Target, a stress responsive A/B barrel domain from Actinomycetes: MITHVVLFRFRPDARRHLESARAALASLDGQVPELRSISVGVNVLASDRAYDLGLVAQFDDLDALAAYRAHPAHRAVAATVDDHCTSTISVDYES

Starting binder, a nanobody: DVQLQASGGGSVQAGGSLRLSCVASQNLSSRTVLGWYRQVPGSQRERVALIVLPLTGYAGSVEGRFTISRDNAKNSIYLQMNNLKPEDSAVYYCRAIKKRDYWGQGTQVTVSS

Predicted structure:
Amino acid sequence: MITHVVLFRFRPDARRHLESARAALASLDGQVPELRSISVGVNVLASDRAYDLGLVAQFDDLDALAAYRAHPAHRAVAATVDDHCTSTISVDYES
Amino acid sequence: DVQLQASGGGSVQAGGSLRLSCVASQNLSSRTVLGWYRQVPGSQRERVALIVLPLTGYAGSVEGRFTISRDNAKNSIYLQMNNLKPEDSAVYYCRAIKKRDYWGQGTQVTVSS
């Protein structure tokens, strides 16, 4: 199993869209067959290191993750969220 | 399955406005990704605007000038285009992403200087 983690930092003027972005990413659940699970949340603890929005998703293997990333629904949602962001970072690990 | 009918294109002077409409042949769920793309002859279609639930996103070249909106009661999406520039001239296509990827037939926008 592969765990996919993505953190998003928003432009200050775009932070009013955090809940909408959370909902858009969460809506991928049930739309992409390879996506086993997804959890998306808005940051609740301010710090110098903090990002604004976090996503944790799980896949059977790297092929499933690759299919998810190429899926039109994911690409469109990701592009829409990224329009509001200054930084996006990720890590993918075996679990 | 889903058919998309785009309209509202035309010719306009630079600085002018147009509103594009796209009507779907059936109800679109709030989870359906909807958007507008544009294409100049010889190039690939480029993303202009997307809407997913209430979240919207725009290509940098149109941000602040274009507004995508959705009317679920009319199964329609719109693109309000303000302060048009000659480089906005293209065929504009609406798109819906469900299980499959659906495109409208396109509507021509021509902006003269």

The site is a largely helical surface formed by target residues around Ser20 to Gln31 and Pro72 to His84. Numbering runs sequentially along each chain, without an antibody scheme. All structures and binding outcomes here come from computation, and none has been measured. Each variant is made from, and compared with, the template: the best design so far.

## Variant 1

What does R31K/L55F/T56I do across CDR1 and CDR2?

Prediction: The modelled interface deteriorates sharply. In the template, Arg31 hydrogen-bonds to the target backbone at Ser27 and Asp29, Leu55 nestles between the target's helices, and Thr56 makes a backbone hydrogen bond to target His84. The variant has no reliable placement, so no single mutation can be blamed.

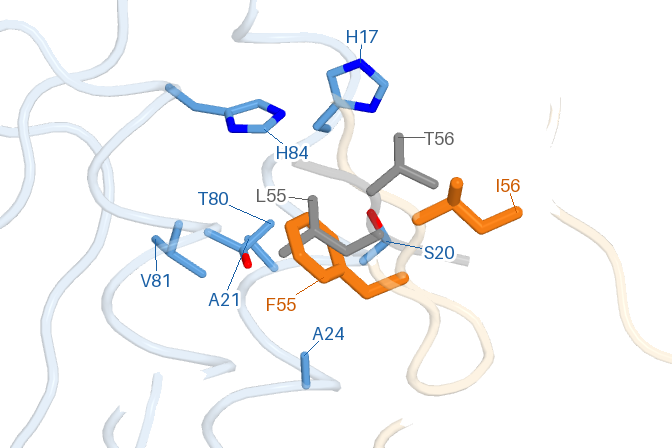
L55F and T56I near target Ser20, Thr80 and His84, with old side chains gray, new ones orange and target residues blue. Only one of the repeated predictions is pictured each time, with dashes for its possible hydrogen bonds; the text counts only contacts that most of the models share.

## Variant 2

How does T56I fare alone?

Prediction: A much weaker binder is expected. Isoleucine replaces threonine's hydroxyl with hydrocarbon but could still make the backbone bond to target His84. With no dependable pose, the contacts leave the loss unexplained.

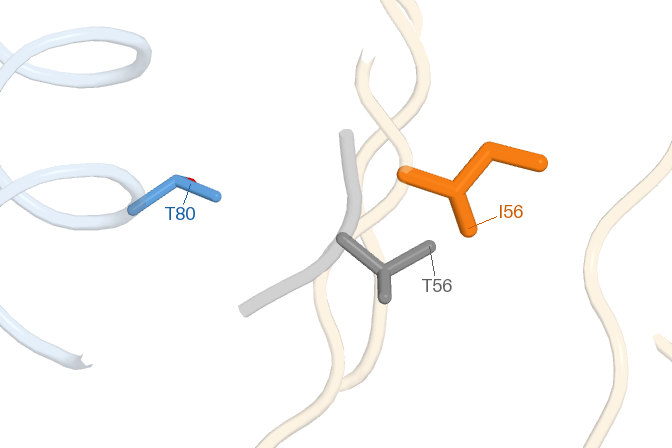
T56I beside target Thr80.

## Variant 3

What follows from P54D in CDR2?

Prediction: The modelled interface improves greatly, and this variant becomes the template. Proline and aspartate both only graze target Ser20, so direct contact does not explain the gain. Removing proline's ring may let the loop settle more comfortably.

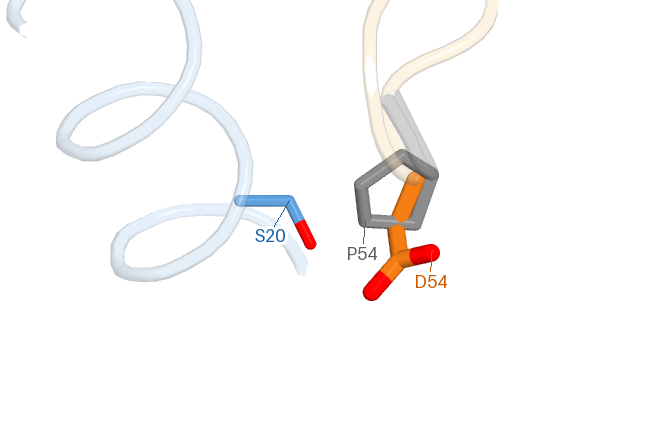
P54D beside target Ser20.

## Variant 4

What happens with V33A/G57I/R95P, one mutation in each CDR?

Prediction: This is expected to be a far weaker binder. Val33 had rested on target Ala76, while Gly57 skimmed target Thr80 and Asp83, and Arg95 skimmed target Pro72. No credible pose emerges. Lost packing, crowding at 57 or a backbone constrained by proline could each contribute.

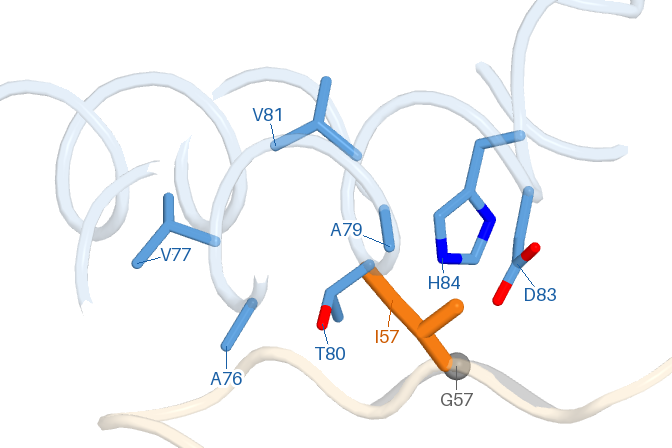
G57I overlaid on the template's pose, near target Thr80, Asp83 and His84.

## Variant 5

What does T56I do with Asp54 in place?

Prediction: The modelled interface improves, and the mutation is kept. The backbone bond to target His84 survives, and Val52 gains packing on target Thr80, although Arg31 stops packing on target Ser27. The same mutation fared badly alongside Pro54, which suggests that its effect depends on the shape of the loop.

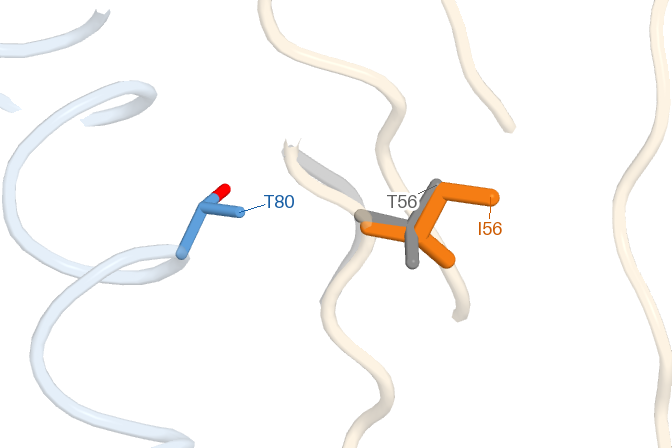
T56I next to target Thr80.

## Variant 6

How does R31D/V33I/L50T affect CDR1 and CDR2?

Prediction: A stronger binder is expected, and all three mutations enter the template. Arg31 no longer had a steady contact, and Asp31 just brushes target Gln31. Ile33 packs on target Ala73, where valine used Ala76. Thr50 trades leucine's packing on Ala76 for a hydrogen bond to target Thr80. That pairing of polar side chains plausibly helps, but no mutation is isolated.

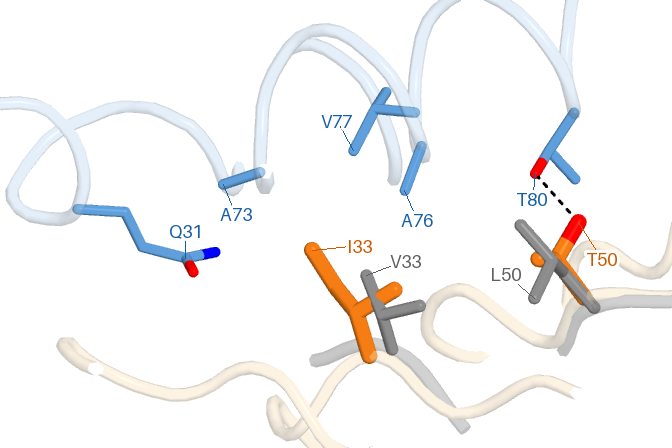
V33I and L50T near target Ala73, Ala76 and Thr80.

## Variant 7

What is the effect of G57Y in CDR2?

Prediction: The modelled interface deteriorates badly. Tyrosine packs on target Thr80 and Asp83, which glycine hardly reached, and a few contacts appear elsewhere. However, framework Arg47 loses its salt bridge to Asp83, and Val52 comes off target Val77 and Thr80. The ring probably needs more room than this spot offers.

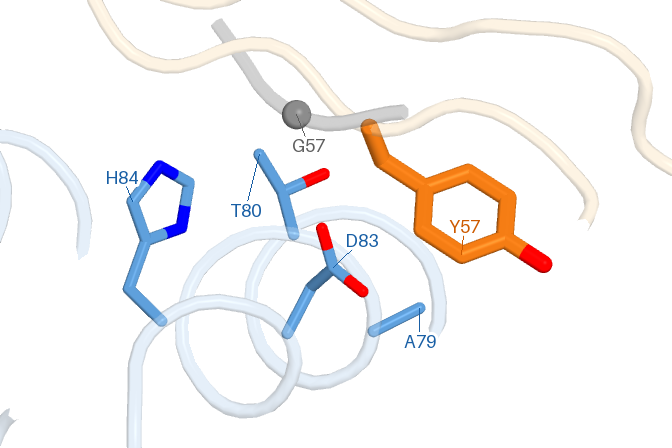
G57Y near target Thr80, Asp83 and His84.

## Variant 8

What does I97A do in CDR3?

Prediction: The variant is expected to be a weaker binder. Ile97 lies against target Pro72 and Ala73, whereas alanine holds no steady contact. A methyl group seems too short to cover this nonpolar patch.

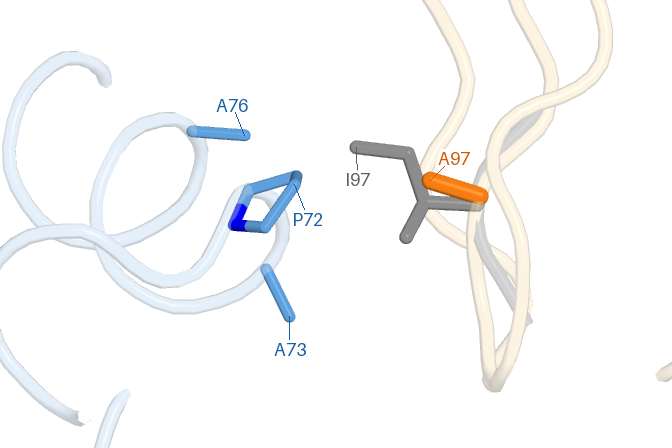
I97A near target Pro72 and Ala73.

## Variant 9

How does CDR2 respond to V52I/L53D/D54S?

Prediction: The modelled interface deteriorates. Ile52 keeps valine's contacts, and Ser54 hydrogen-bonds to target Ser20. But Asp53 gives up leucine's packing on target Ala23, and Leu55 slips off target Ala24 and His84. Putting a charge in place of nonpolar packing is a plausible cause, though it is not tested alone.

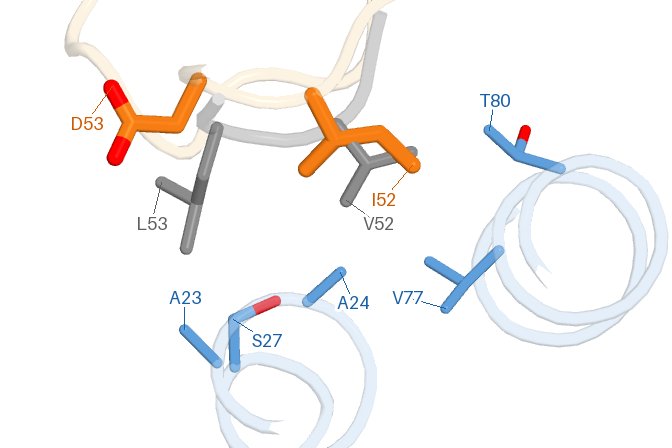
V52I and L53D near target Ala23, Ala24 and Val77.

## Variant 10

What comes of D31I/L55F/R95N, spread over all three CDRs?

Prediction: The modelled interface is about as good as before, and the template stays. Phe55 retains leucine's contacts and also reaches target His17. Ile31 and Asn95 lose the faint touches on target Gln31 and Pro72, respectively. Those contacts may matter little, or gains and losses may cancel.

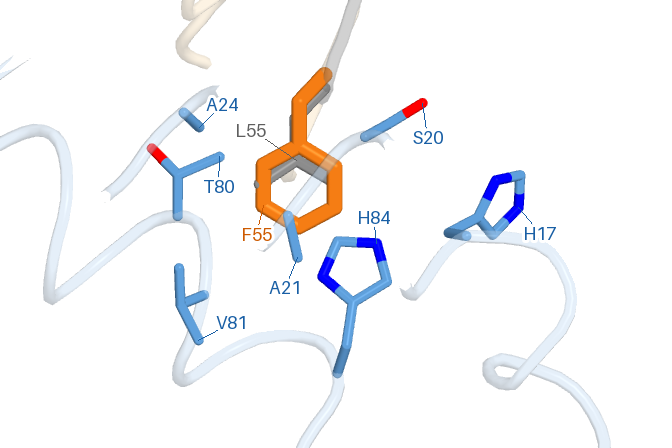
L55F among target His17, Ala24, Val81 and His84.

## Variant 11

What happens with I33R/L55M/Y58F in CDR1 and CDR2?

Prediction: A far weaker binder is expected. Arg33 leaves target Ala73, hydrogen-bonds to target Ser27 and Gln31, and packs on target Ala76 and Val77. Met55 reaches target His17 but lacks leucine's contacts with Ala24 and Thr80. Phe58 keeps its backbone bond to target Asp83, while Ile56 loses its own to His84. The new polar bonds apparently cannot offset a disturbed CDR2.

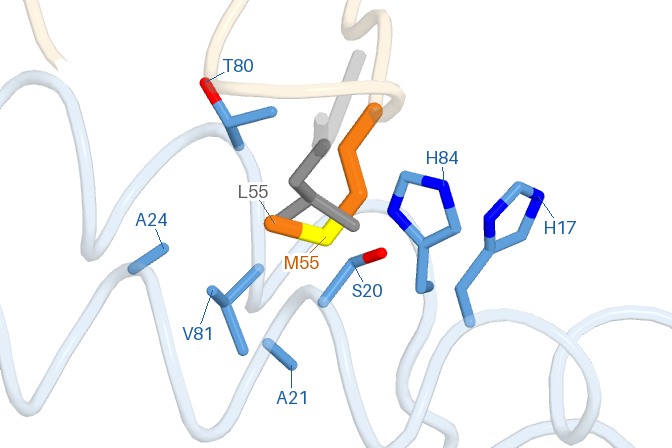
L55M among target His17, Ser20, Val81 and His84.

## Variant 12

How does I33F fare in CDR1?

Prediction: The modelled interface deteriorates steeply. Phenylalanine sits on target Ala76 instead of Ala73, and Val52 loses target Val77 and Thr80. The bulky ring may prop the binder away from the helix.

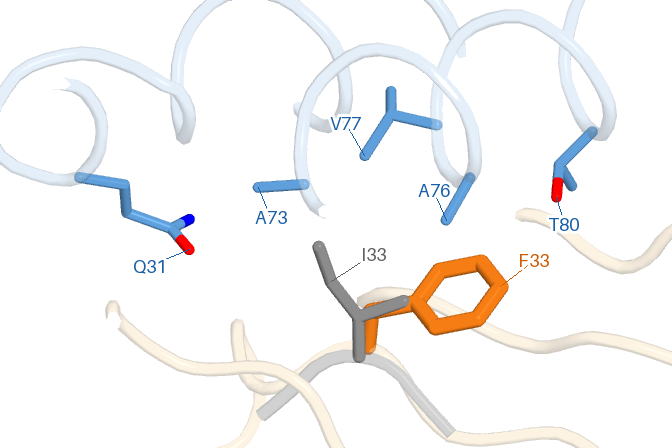
I33F near target Ala73, Ala76 and Val77.

## Variant 13

What does Y58M do in CDR2?

Prediction: Expected binding is essentially unchanged, so the template stands. Methionine makes the same backbone hydrogen bond to target Asp83, and Arg47 adds a bond to the backbone of target Ala79. Position 58 appears to contribute through its main chain, with no need for a ring.

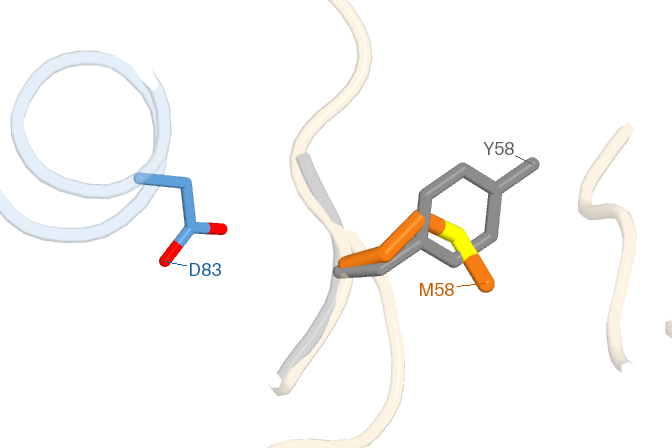
Y58M beside target Asp83.

## Variant 14

What follows from R95K in CDR3?

Prediction: The modelled interface holds level, and Arg95 remains. Both long, positive side chains only skim target Pro72, which may be why they are interchangeable. A new backbone bond from Lys99 to target His71 brings no evident benefit.

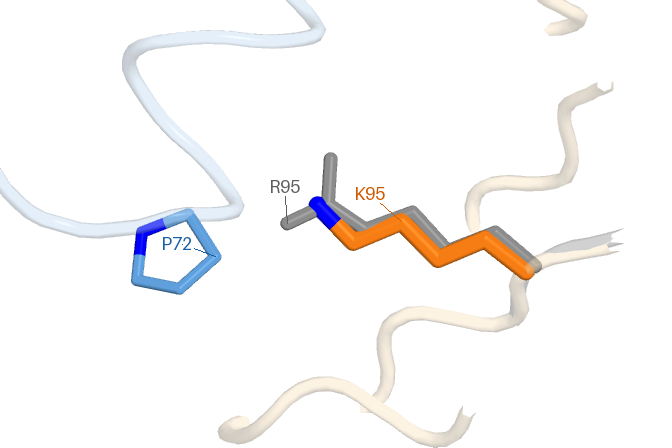
R95K beside target Pro72.

## Variant 15

What is the effect of I97W in CDR3?

Prediction: The variant is expected to bind about as well as the template, which is retained. Tryptophan keeps target Ala73 and exchanges Pro72 for His71. Together with the alanine result, this suggests the position needs enough bulk to reach the target but gains nothing from more.

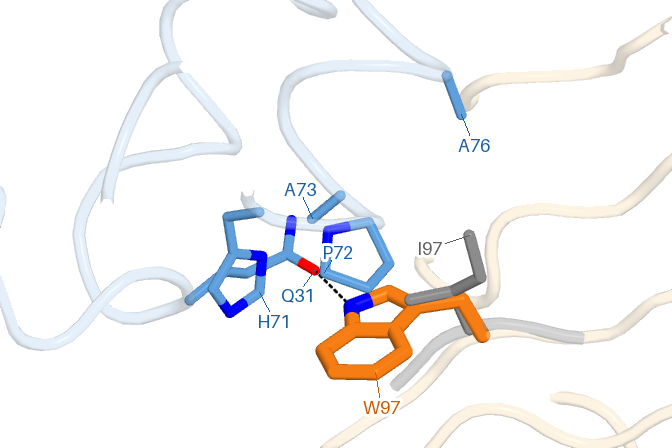
I97W near target His71, Pro72 and Ala73.

## Variant 16

How does V52R/L55I/Y58F fare in CDR2?

Prediction: A much weaker binder is expected. The variant finds no trustworthy pose, so its contacts are unknown. Val52 had packed against target Ala24, Val77 and Thr80, a mostly nonpolar setting that probably suits arginine poorly. Isoleucine's different branching at 55 could also contribute, and the effects cannot be separated.

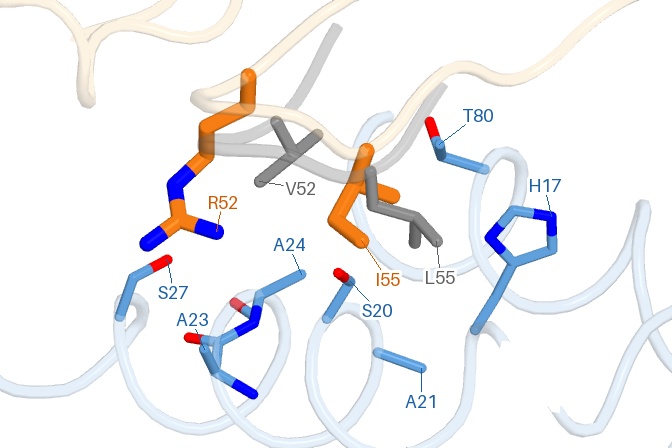
V52R and L55I overlaid on the template's pose, near target Ser20, Ala24 and Thr80.

## Variant 17

What does L55F do alone?

Prediction: The modelled interface neither improves nor deteriorates appreciably, and Leu55 stays. Phenylalanine preserves leucine's packing and adds target His17. Arg47 gains a bond to the backbone of target Ala79, while Val52 loses target Thr80. The groove seems to accept a larger hydrophobic side chain without rewarding it.

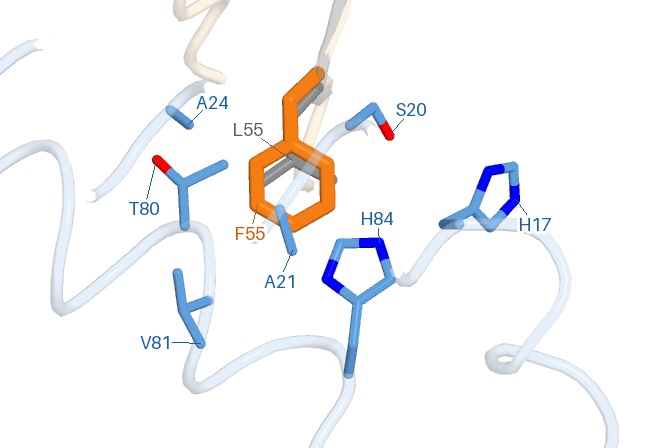
L55F among target His17, Ser20, Thr80 and His84.

## What this target wants

The best design is variant 6, which carries R31D/V33I/L50T/P54D/T56I. Its modelled interface is confidently placed, and it is expected to be a much stronger binder than the starting nanobody.

Final sequence: DVQLQASGGGSVQAGGSLRLSCVASQNLSSDTILGWYRQVPGSQRERVATIVLDLIGYAGSVEGRFTISRDNAKNSIYLQMNNLKPEDSAVYYCRAIKKRDYWGQGTQVTVSS

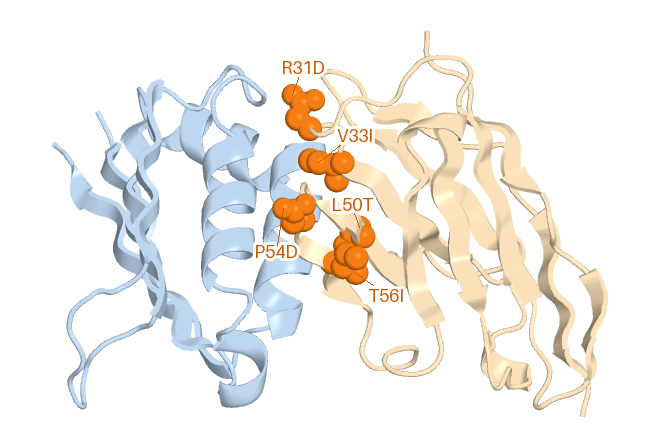
The final complex, target pale blue and binder pale orange, with side chains that differ from the start as orange spheres.

The predictions favor a hydrophobic CDR2 laid across the target's helices. Leucine or phenylalanine at binder position 55 fills the groove lined by target Ser20, Ala21, Ala24, Thr80, Val81 and His84. Beside it, the best design has compact Val52 on target Ala24, Val77 and Thr80, and Leu53 on target Ala23. Aspartate is favored over proline at 54, and with it, isoleucine at 56. Around target Ala73, the predictions favor a modest aliphatic residue at 33 and a sizeable nonpolar one at 97.

Polar contacts complete the interface: Arg47 pairs with target Asp83, Thr50 bonds to target Thr80, and the backbone at 56 and 58 bonds to target His84 and Asp83, respectively. Positions 58 and 95 tolerate the single substitutions tried.

The predictions argue against aromatic bulk at 33 or 57 and against alanine at 97. Charges at 33, 52 or 53 also look unfavorable, though they appear only in combined mutations. Added contacts tend to be a poor trade when they cost existing CDR2 packing or the salt bridge to target Asp83.